Shaping a nanobody against a MoaD/ThiS family protein

The surface this nanobody covers is a largely hydrophobic face of a small beta sheet, bordered by a loop on one side and the target's C-terminal tail on the other. The target is a MoaD/ThiS family protein from Chitinophagaceae. All the structures and binding effects described here come from prediction, and none has been measured.

The target sequence is: MDITVLFFGQLAELADTNETVFQSVIDTDALKIQLQQKYPPFADAAYIIAVNKIVTDQNIPLFNGATVALLPPFSGG

The starting nanobody is: QVQLVESGGGLVQAGGSLRLSCAASGRTSDLAMVGWFRQAPGKEREFVAAIDLDGDSTYYADSVKGRFTISRDNAKNTVYLQMNSLKPEDTAVYYCAASDFISKDPSRRNIWQYWGQGTQVTVSS

Structure prediction before any mutation:
Amino acid sequence: MDITVLFFGQLAELADTNETVFQSVIDTDALKIQLQQKYPPFADAAYIIAVNKIVTDQNIPLFNGATVALLPPFSGG
Amino acid sequence: QVQLVESGGGLVQAGGSLRLSCAASGRTSDLAMVGWFRQAPGKEREFVAAIDLDGDSTYYADSVKGRFTISRDNAKNTVYLQMNSLKPEDTAVYYCAASDFISKDPSRRNIWQYWGQGTQVTVSS
């Protein structure tokens, strides 16, 4: 089971890439754990998760082929 | 980069109507949501309305439901806010906002990537 993770804005600098693939990630809570394991600065980074372009705040299941975007919180105007 | 330009603000009597426009330009092909926020003096910027550009779902703050209608014209990359039955408490600077991502809670300011400079709406009694 593969999911694609995209890093936006300053998160791409923290990860030193704009894209990676994770395997065996069952939901977004599991992804958060694996992110900080692979990219330690993510333990302290603020980010928003969007699964297949839809922003989510809840733990949701991830299925093979999902695209997960990690976004820095955007400032209003 | 996306630029948003609001127009249509002005002074109107209570009970009147205004139509705001938000024209988007630049790299607009990935836009997924457009919305409106407003800010009265001394208050926080608050959500007014939003439209999901893919599914045409619309969202409204409770204070404007039944009076305001959000719509779009895809041919012109323009989103409109029709404001009817205006009240003095609708007086604010109105800001257009846009995002490449869809949210079921568009009232969250931190999901909006792009913002216009605002247009003043003043409703006199």

Residues are numbered sequentially along each chain, without an antibody numbering scheme. In the starting model, the binder works mainly through its CDR3 loop. Its Phe101 lies against target residues Phe8, Ala50, Lys53, Ala69 and Leu71, and its Ile102 makes backbone hydrogen bonds with Lys53 and Val55. Binder Ser103 and Ile111 rest on Val55, Arg108 forms a salt bridge with Asp57, and Asn110, Gln113 and framework Trp115 meet the tail. Each variant is compared with the parent, meaning the best design so far.

The first variant, N110G, is predicted to be beneficial. Binder Asn110 sits against target Ile48 and Pro73, with a backbone hydrogen bond to Phe74. Glycine gives up the side-chain contacts and bonds to the backbone of Pro73 instead, while binder Arg108 settles against Ile48. Glycine's small size and flexibility probably let CDR3 fit differently along the tail. This variant becomes the parent.

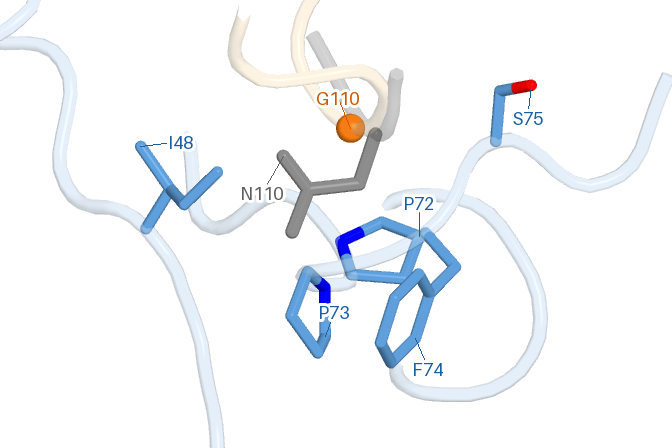
N110G near target Ile48, Pro73 and Phe74, with the old binder laid onto the new pose, the old side chain in gray, the new one in orange and target residues in blue. Here and below, any dashes link polar atoms that lie close in one sampled model; some don't hold up in repeat predictions, and the text doesn't count them.

G110T is disfavored by the calculation. Threonine leans on target Pro73, the backbone hydrogen bond returns to Phe74, and binder Arg108 loses its contact with Ile48. This resembles the asparagine arrangement, suggesting that a side chain here holds the loop in a less favorable position. Gly110 stays.

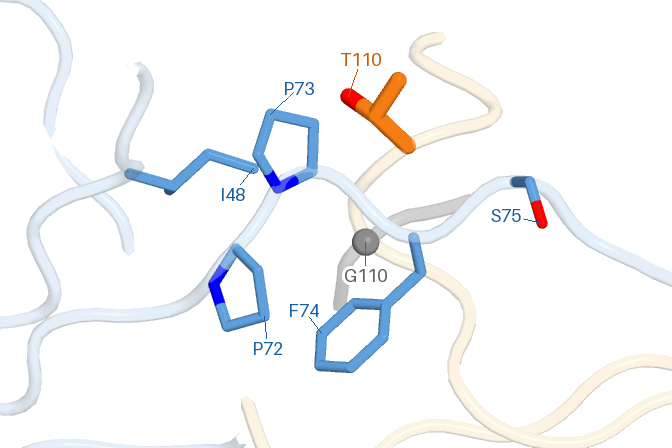
G110T beside target Ile48, Pro73 and Phe74.

F101V/G110R is predicted to be strongly deleterious and is dropped. The variant has no reliable placement on the target, so only the parent's contacts can guide an explanation. Valine is much shorter than the ring spanning target Phe8, Ala50 and Leu71, and arginine adds bulk where glycine bonds to Pro73. Either change could be responsible.

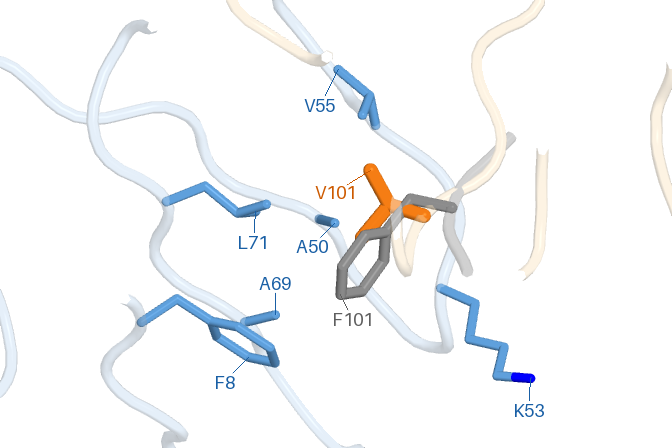
F101V with target Phe8, Ala50, Lys53, Ala69 and Leu71.

The calculation favors D100E/Q113L. Binder position 100 only grazes target Lys53, whether it holds aspartate or glutamate. In the parent, Gln113 just reaches target Phe8, whereas leucine sits firmly against the ring. A nonpolar side chain meeting an aromatic one is a plausible source of the gain, although the mutations are not tested apart. Both are carried forward.

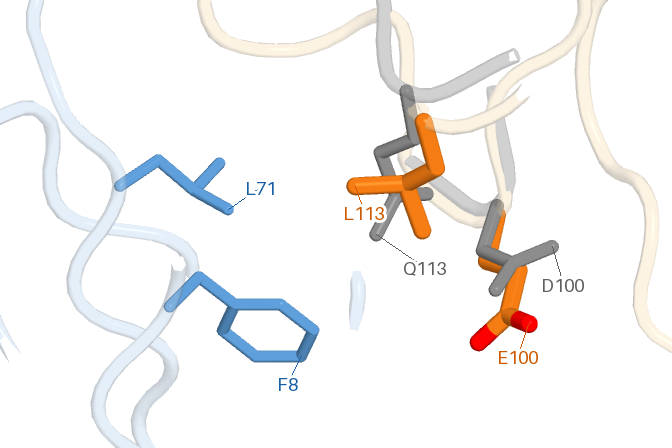
D100E/Q113L with target Phe8 and Leu71.

S103M/L113I is strongly disfavored, and the prediction cannot settle on a bound arrangement. Methionine needs much more room than the serine resting on target Val55. Isoleucine is as hydrophobic as leucine but branches closer to the backbone, which could spoil the fit against Phe8. The parent is kept.

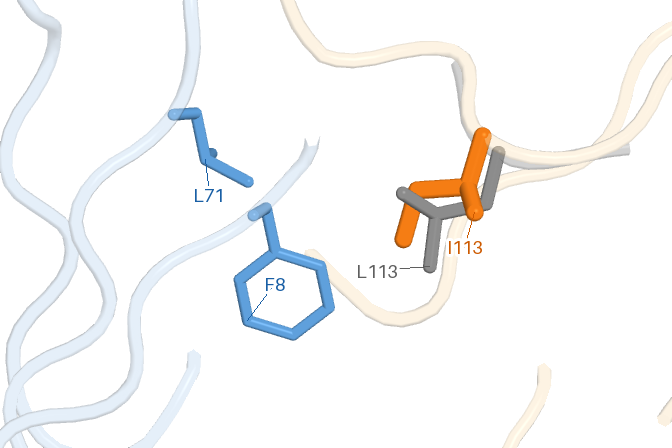
L113I beside target Phe8 and Leu71.

F101P/S103F is also predicted to be highly deleterious, with no dependable model of the complex. Proline removes the ring from the target's sheet and constrains the backbone right beside binder Ile102 and its hydrogen bonds. Phenylalanine at 103 may crowd target Val55. Neither mutation is retained.

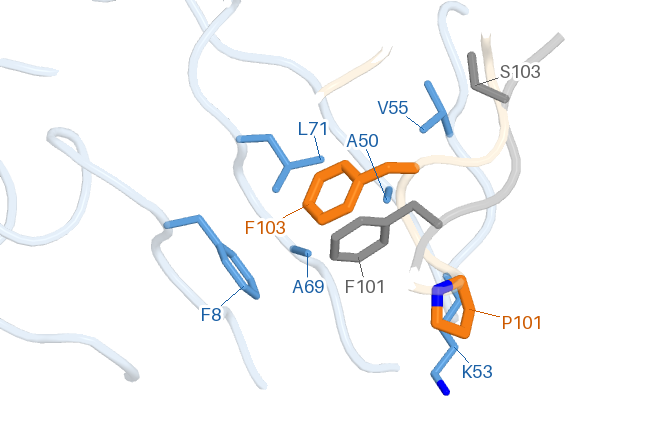
F101P/S103F laid onto the parent's pose, with target Phe8, Ala50, Val55 and Leu71.

F101Q, on its own, is heavily disfavored and is discarded. Here the loss of a credible bound structure can be traced to one position. Glutamine has reasonable length, but its polar amide is a poor substitute for a flat, nonpolar ring among target Phe8, Ala50, Ala69 and Leu71. Together with the valine and proline variants, this points to binder Phe101 as an anchor.

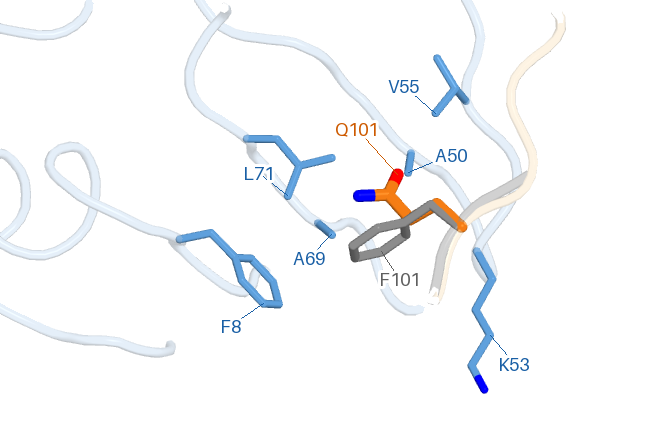
F101Q laid onto the parent's pose, with target Phe8, Ala50, Ala69 and Leu71.

For G110P/I111F, the predicted effect is severely deleterious, and the binder's position becomes uncertain. In the parent, Gly110 bonds to target Pro73, and Ile111 now lies against Ile48 and Leu71. Proline is rigid and lacks a backbone NH, while phenylalanine may be too broad for the space isoleucine occupies. The parent stands.

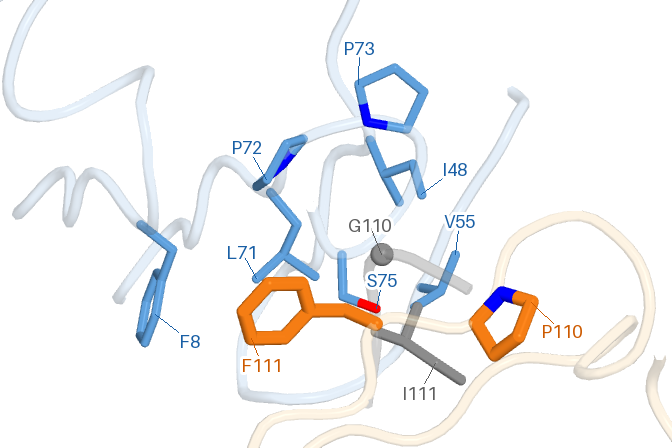
G110P/I111F laid onto the parent's pose, with target Ile48, Leu71 and Pro73.

S103M/R108N is strongly disfavored too, leaving no trustworthy structure to inspect. Asparagine cannot reproduce binder Arg108's salt bridge with target Asp57, and may be too short to reach Ile48. Methionine at 103 has now appeared in two badly scoring variants, which casts suspicion on it without isolating its effect. The pair is set aside.

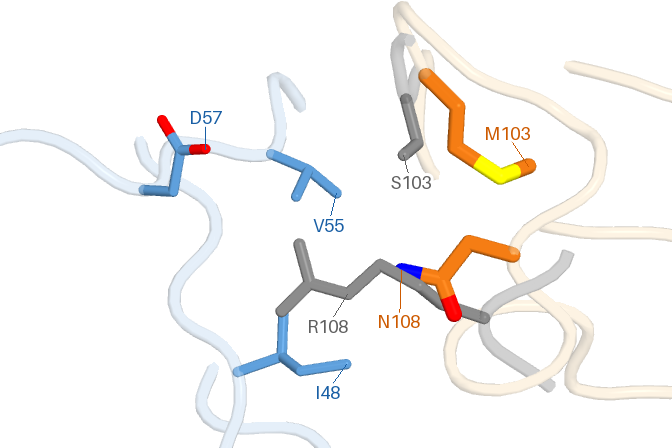
S103M/R108N with target Ile48, Val55 and Asp57.

A32L/R108L is predicted to be beneficial. In CDR1, Ala32 has no persistent contact with the target, but leucine reaches Lys53, whose long hydrocarbon stem can partner a nonpolar side chain. At 108, leucine gives up the Asp57 salt bridge and makes only light contact with target Ile48 and Val55. The salt bridge is therefore dispensable in this combination, though the gain cannot be assigned to either leucine. Both enter the parent.

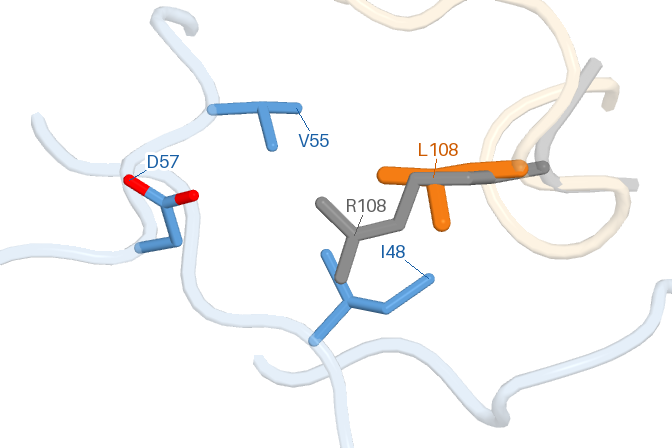
R108L near target Ile48, Val55 and Asp57.

The calculation strongly disfavors G110D/I111F and finds no convincing way to place it. Aspartate puts a charged side chain where glycine meets target Pro73. Phenylalanine again replaces Ile111, which in this parent lightly contacts Ile48, Val55 and Leu71. Crowding at either binder position could explain the result, and the parent is unchanged.

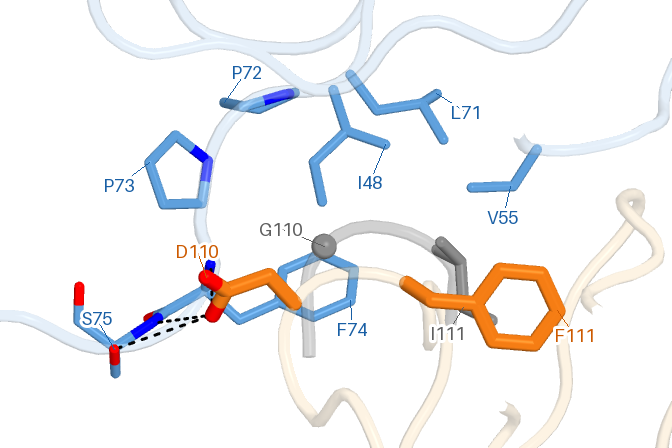
G110D/I111F with target Ile48, Val55, Leu71 and Pro73.

S103N/R109Y is predicted to be markedly deleterious, so it is not kept. Asparagine maintains serine's contact with target Val55. Binder Arg109 lies against Phe74, whereas tyrosine only skims Pro73, Phe74 and Ser75. These modest contact changes do not account well for so large a loss.

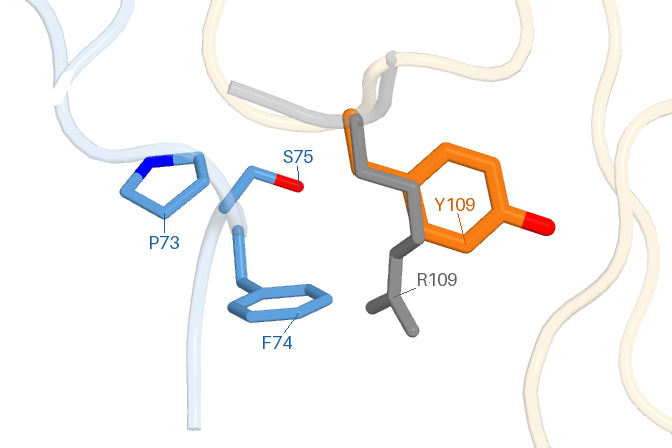
R109Y beside target Pro73, Phe74 and Ser75.

I111V is predicted to be neutral. Isoleucine's light contacts with target Ile48, Val55 and Leu71 give way to a firmer one between valine and Ile48, while binder Arg109 loses its hold on Phe74. The position seems to tolerate a slightly smaller branched side chain. With no clear gain, Ile111 remains.

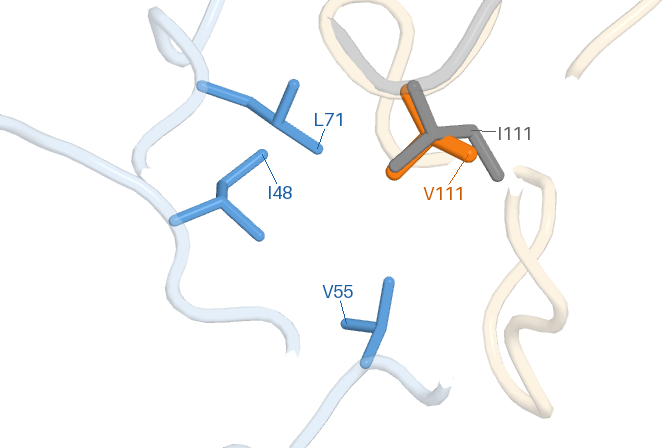
I111V among target Ile48, Val55 and Leu71.

L32Y/I102Q is disfavored and goes no further. Tyrosine contacts target Lys53 as leucine does, and glutamine preserves the backbone hydrogen bonds to Lys53 and Val55. Both replacements add polarity, but the contacts themselves do not explain the decline.

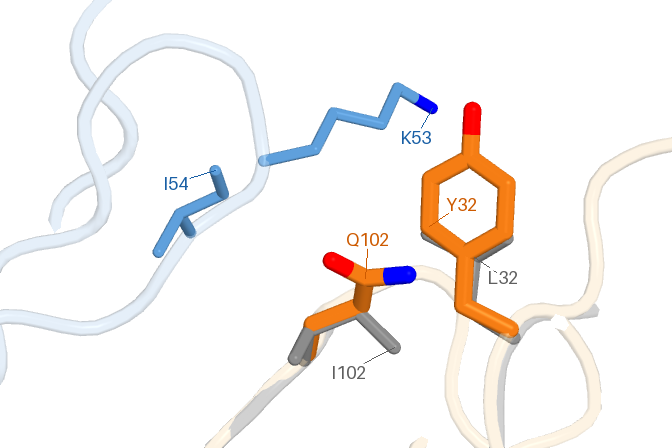
L32Y/I102Q near target Lys53 and Ile54.

D30F/I102L comes out neutral in the calculation. Binder position 30 in CDR1 remains at the fringe of target Lys53 despite the very different side chain. Leucine at 102 keeps the bonds to Lys53 and Val55, as expected for an interaction made by the backbone. The parent is retained.

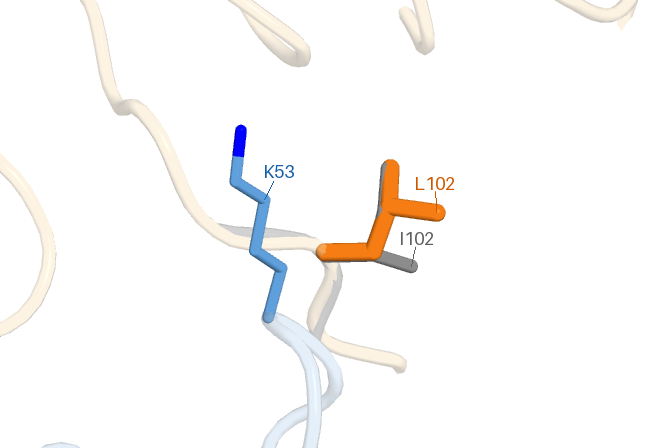
I102L beside target Lys53.

L108F is predicted to be strongly deleterious. Leucine brushes target Ile48 and Val55, while phenylalanine keeps only a faint contact with Ile48. The rigid ring may fit this spot less well than flexible arginine or compact leucine, although the small contact change leaves the size of the loss unexplained. Leu108 stays.

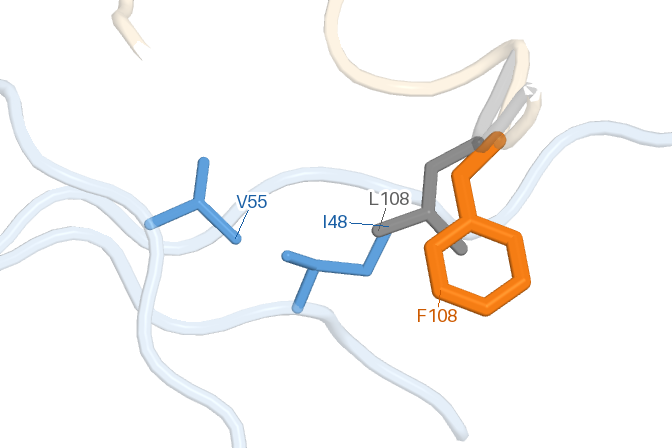
L108F near target Ile48 and Val55.

D52E/R109E is favored by the calculation. Binder position 52, in CDR2, has no lasting target contact before or after. Glutamate at 109 trades arginine's contact with target Phe74 for glancing ones with Pro73, Phe74 and Ser75, and binder Ile111 gains a firm contact with Leu71. Tyrosine at 109 makes the same glancing contacts in a disfavored variant, so those are unlikely to explain the gain. Better seating of Ile111 or the shift in charge might. Both mutations are kept.

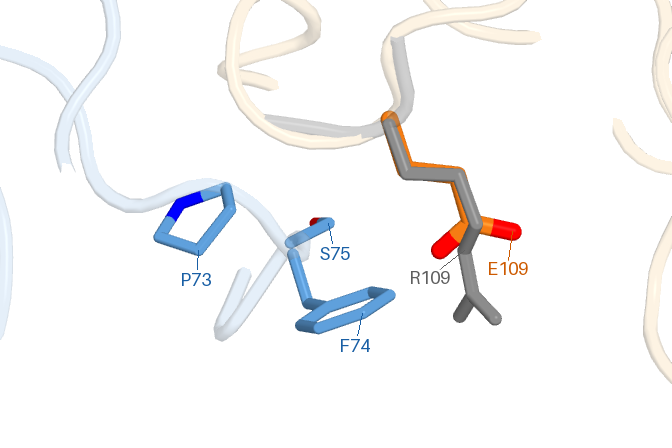
R109E beside target Pro73, Phe74 and Ser75.

That variant is the best overall. It carries A32L/D52E/D100E/R108L/R109E/N110G/Q113L, has a confidently modelled interface and is predicted to bind far better than the starting nanobody.

The final sequence is: QVQLVESGGGLVQAGGSLRLSCAASGRTSDLLMVGWFRQAPGKEREFVAAIELDGDSTYYADSVKGRFTISRDNAKNTVYLQMNSLKPEDTAVYYCAASEFISKDPSLEGIWLYWGQGTQVTVSS

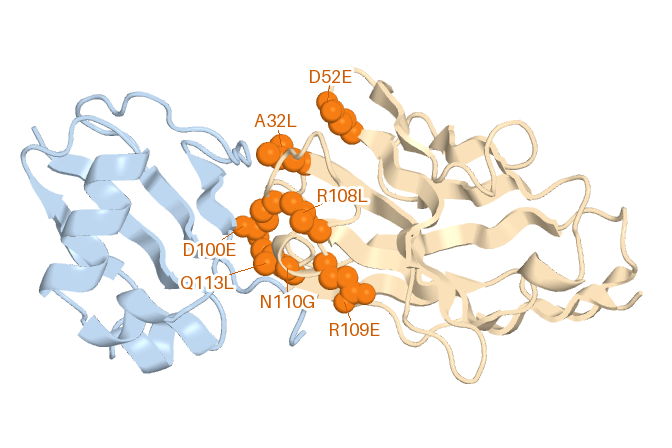
The whole final complex, with the target in pale blue, the binder in pale orange and side chains that differ from the start as orange spheres.

For this target, the predictions favor a CDR3 that covers the sheet with well-fitted nonpolar side chains and secures its borders with backbone hydrogen bonds. Binder Phe101 is the anchor, spanning target Phe8, Ala50, Lys53, Ala69 and Leu71. Around it, the best model places leucine at 113 against Phe8, at 108 against Ile48 and at 32 against Lys53. Position 111, over Ile48 and Leu71, suits isoleucine or valine. Position 102, as isoleucine or leucine, bonds through its backbone to Lys53 and Val55, with a small serine at 103 resting on Val55. Along the target's tail, glycine is preferred at 110 for its fit with Pro73, and framework Trp115 contacts and hydrogen bonds to Ser75.

The predictions argue most clearly against giving up the ring at 101, adding a side chain at 110 or placing phenylalanine at 108. Larger residues at 103 and phenylalanine at 111 also look risky, though they appear only alongside other mutations. The salt bridge to target Asp57 need not be preserved, and a close nonpolar fit appears to matter more than added bulk.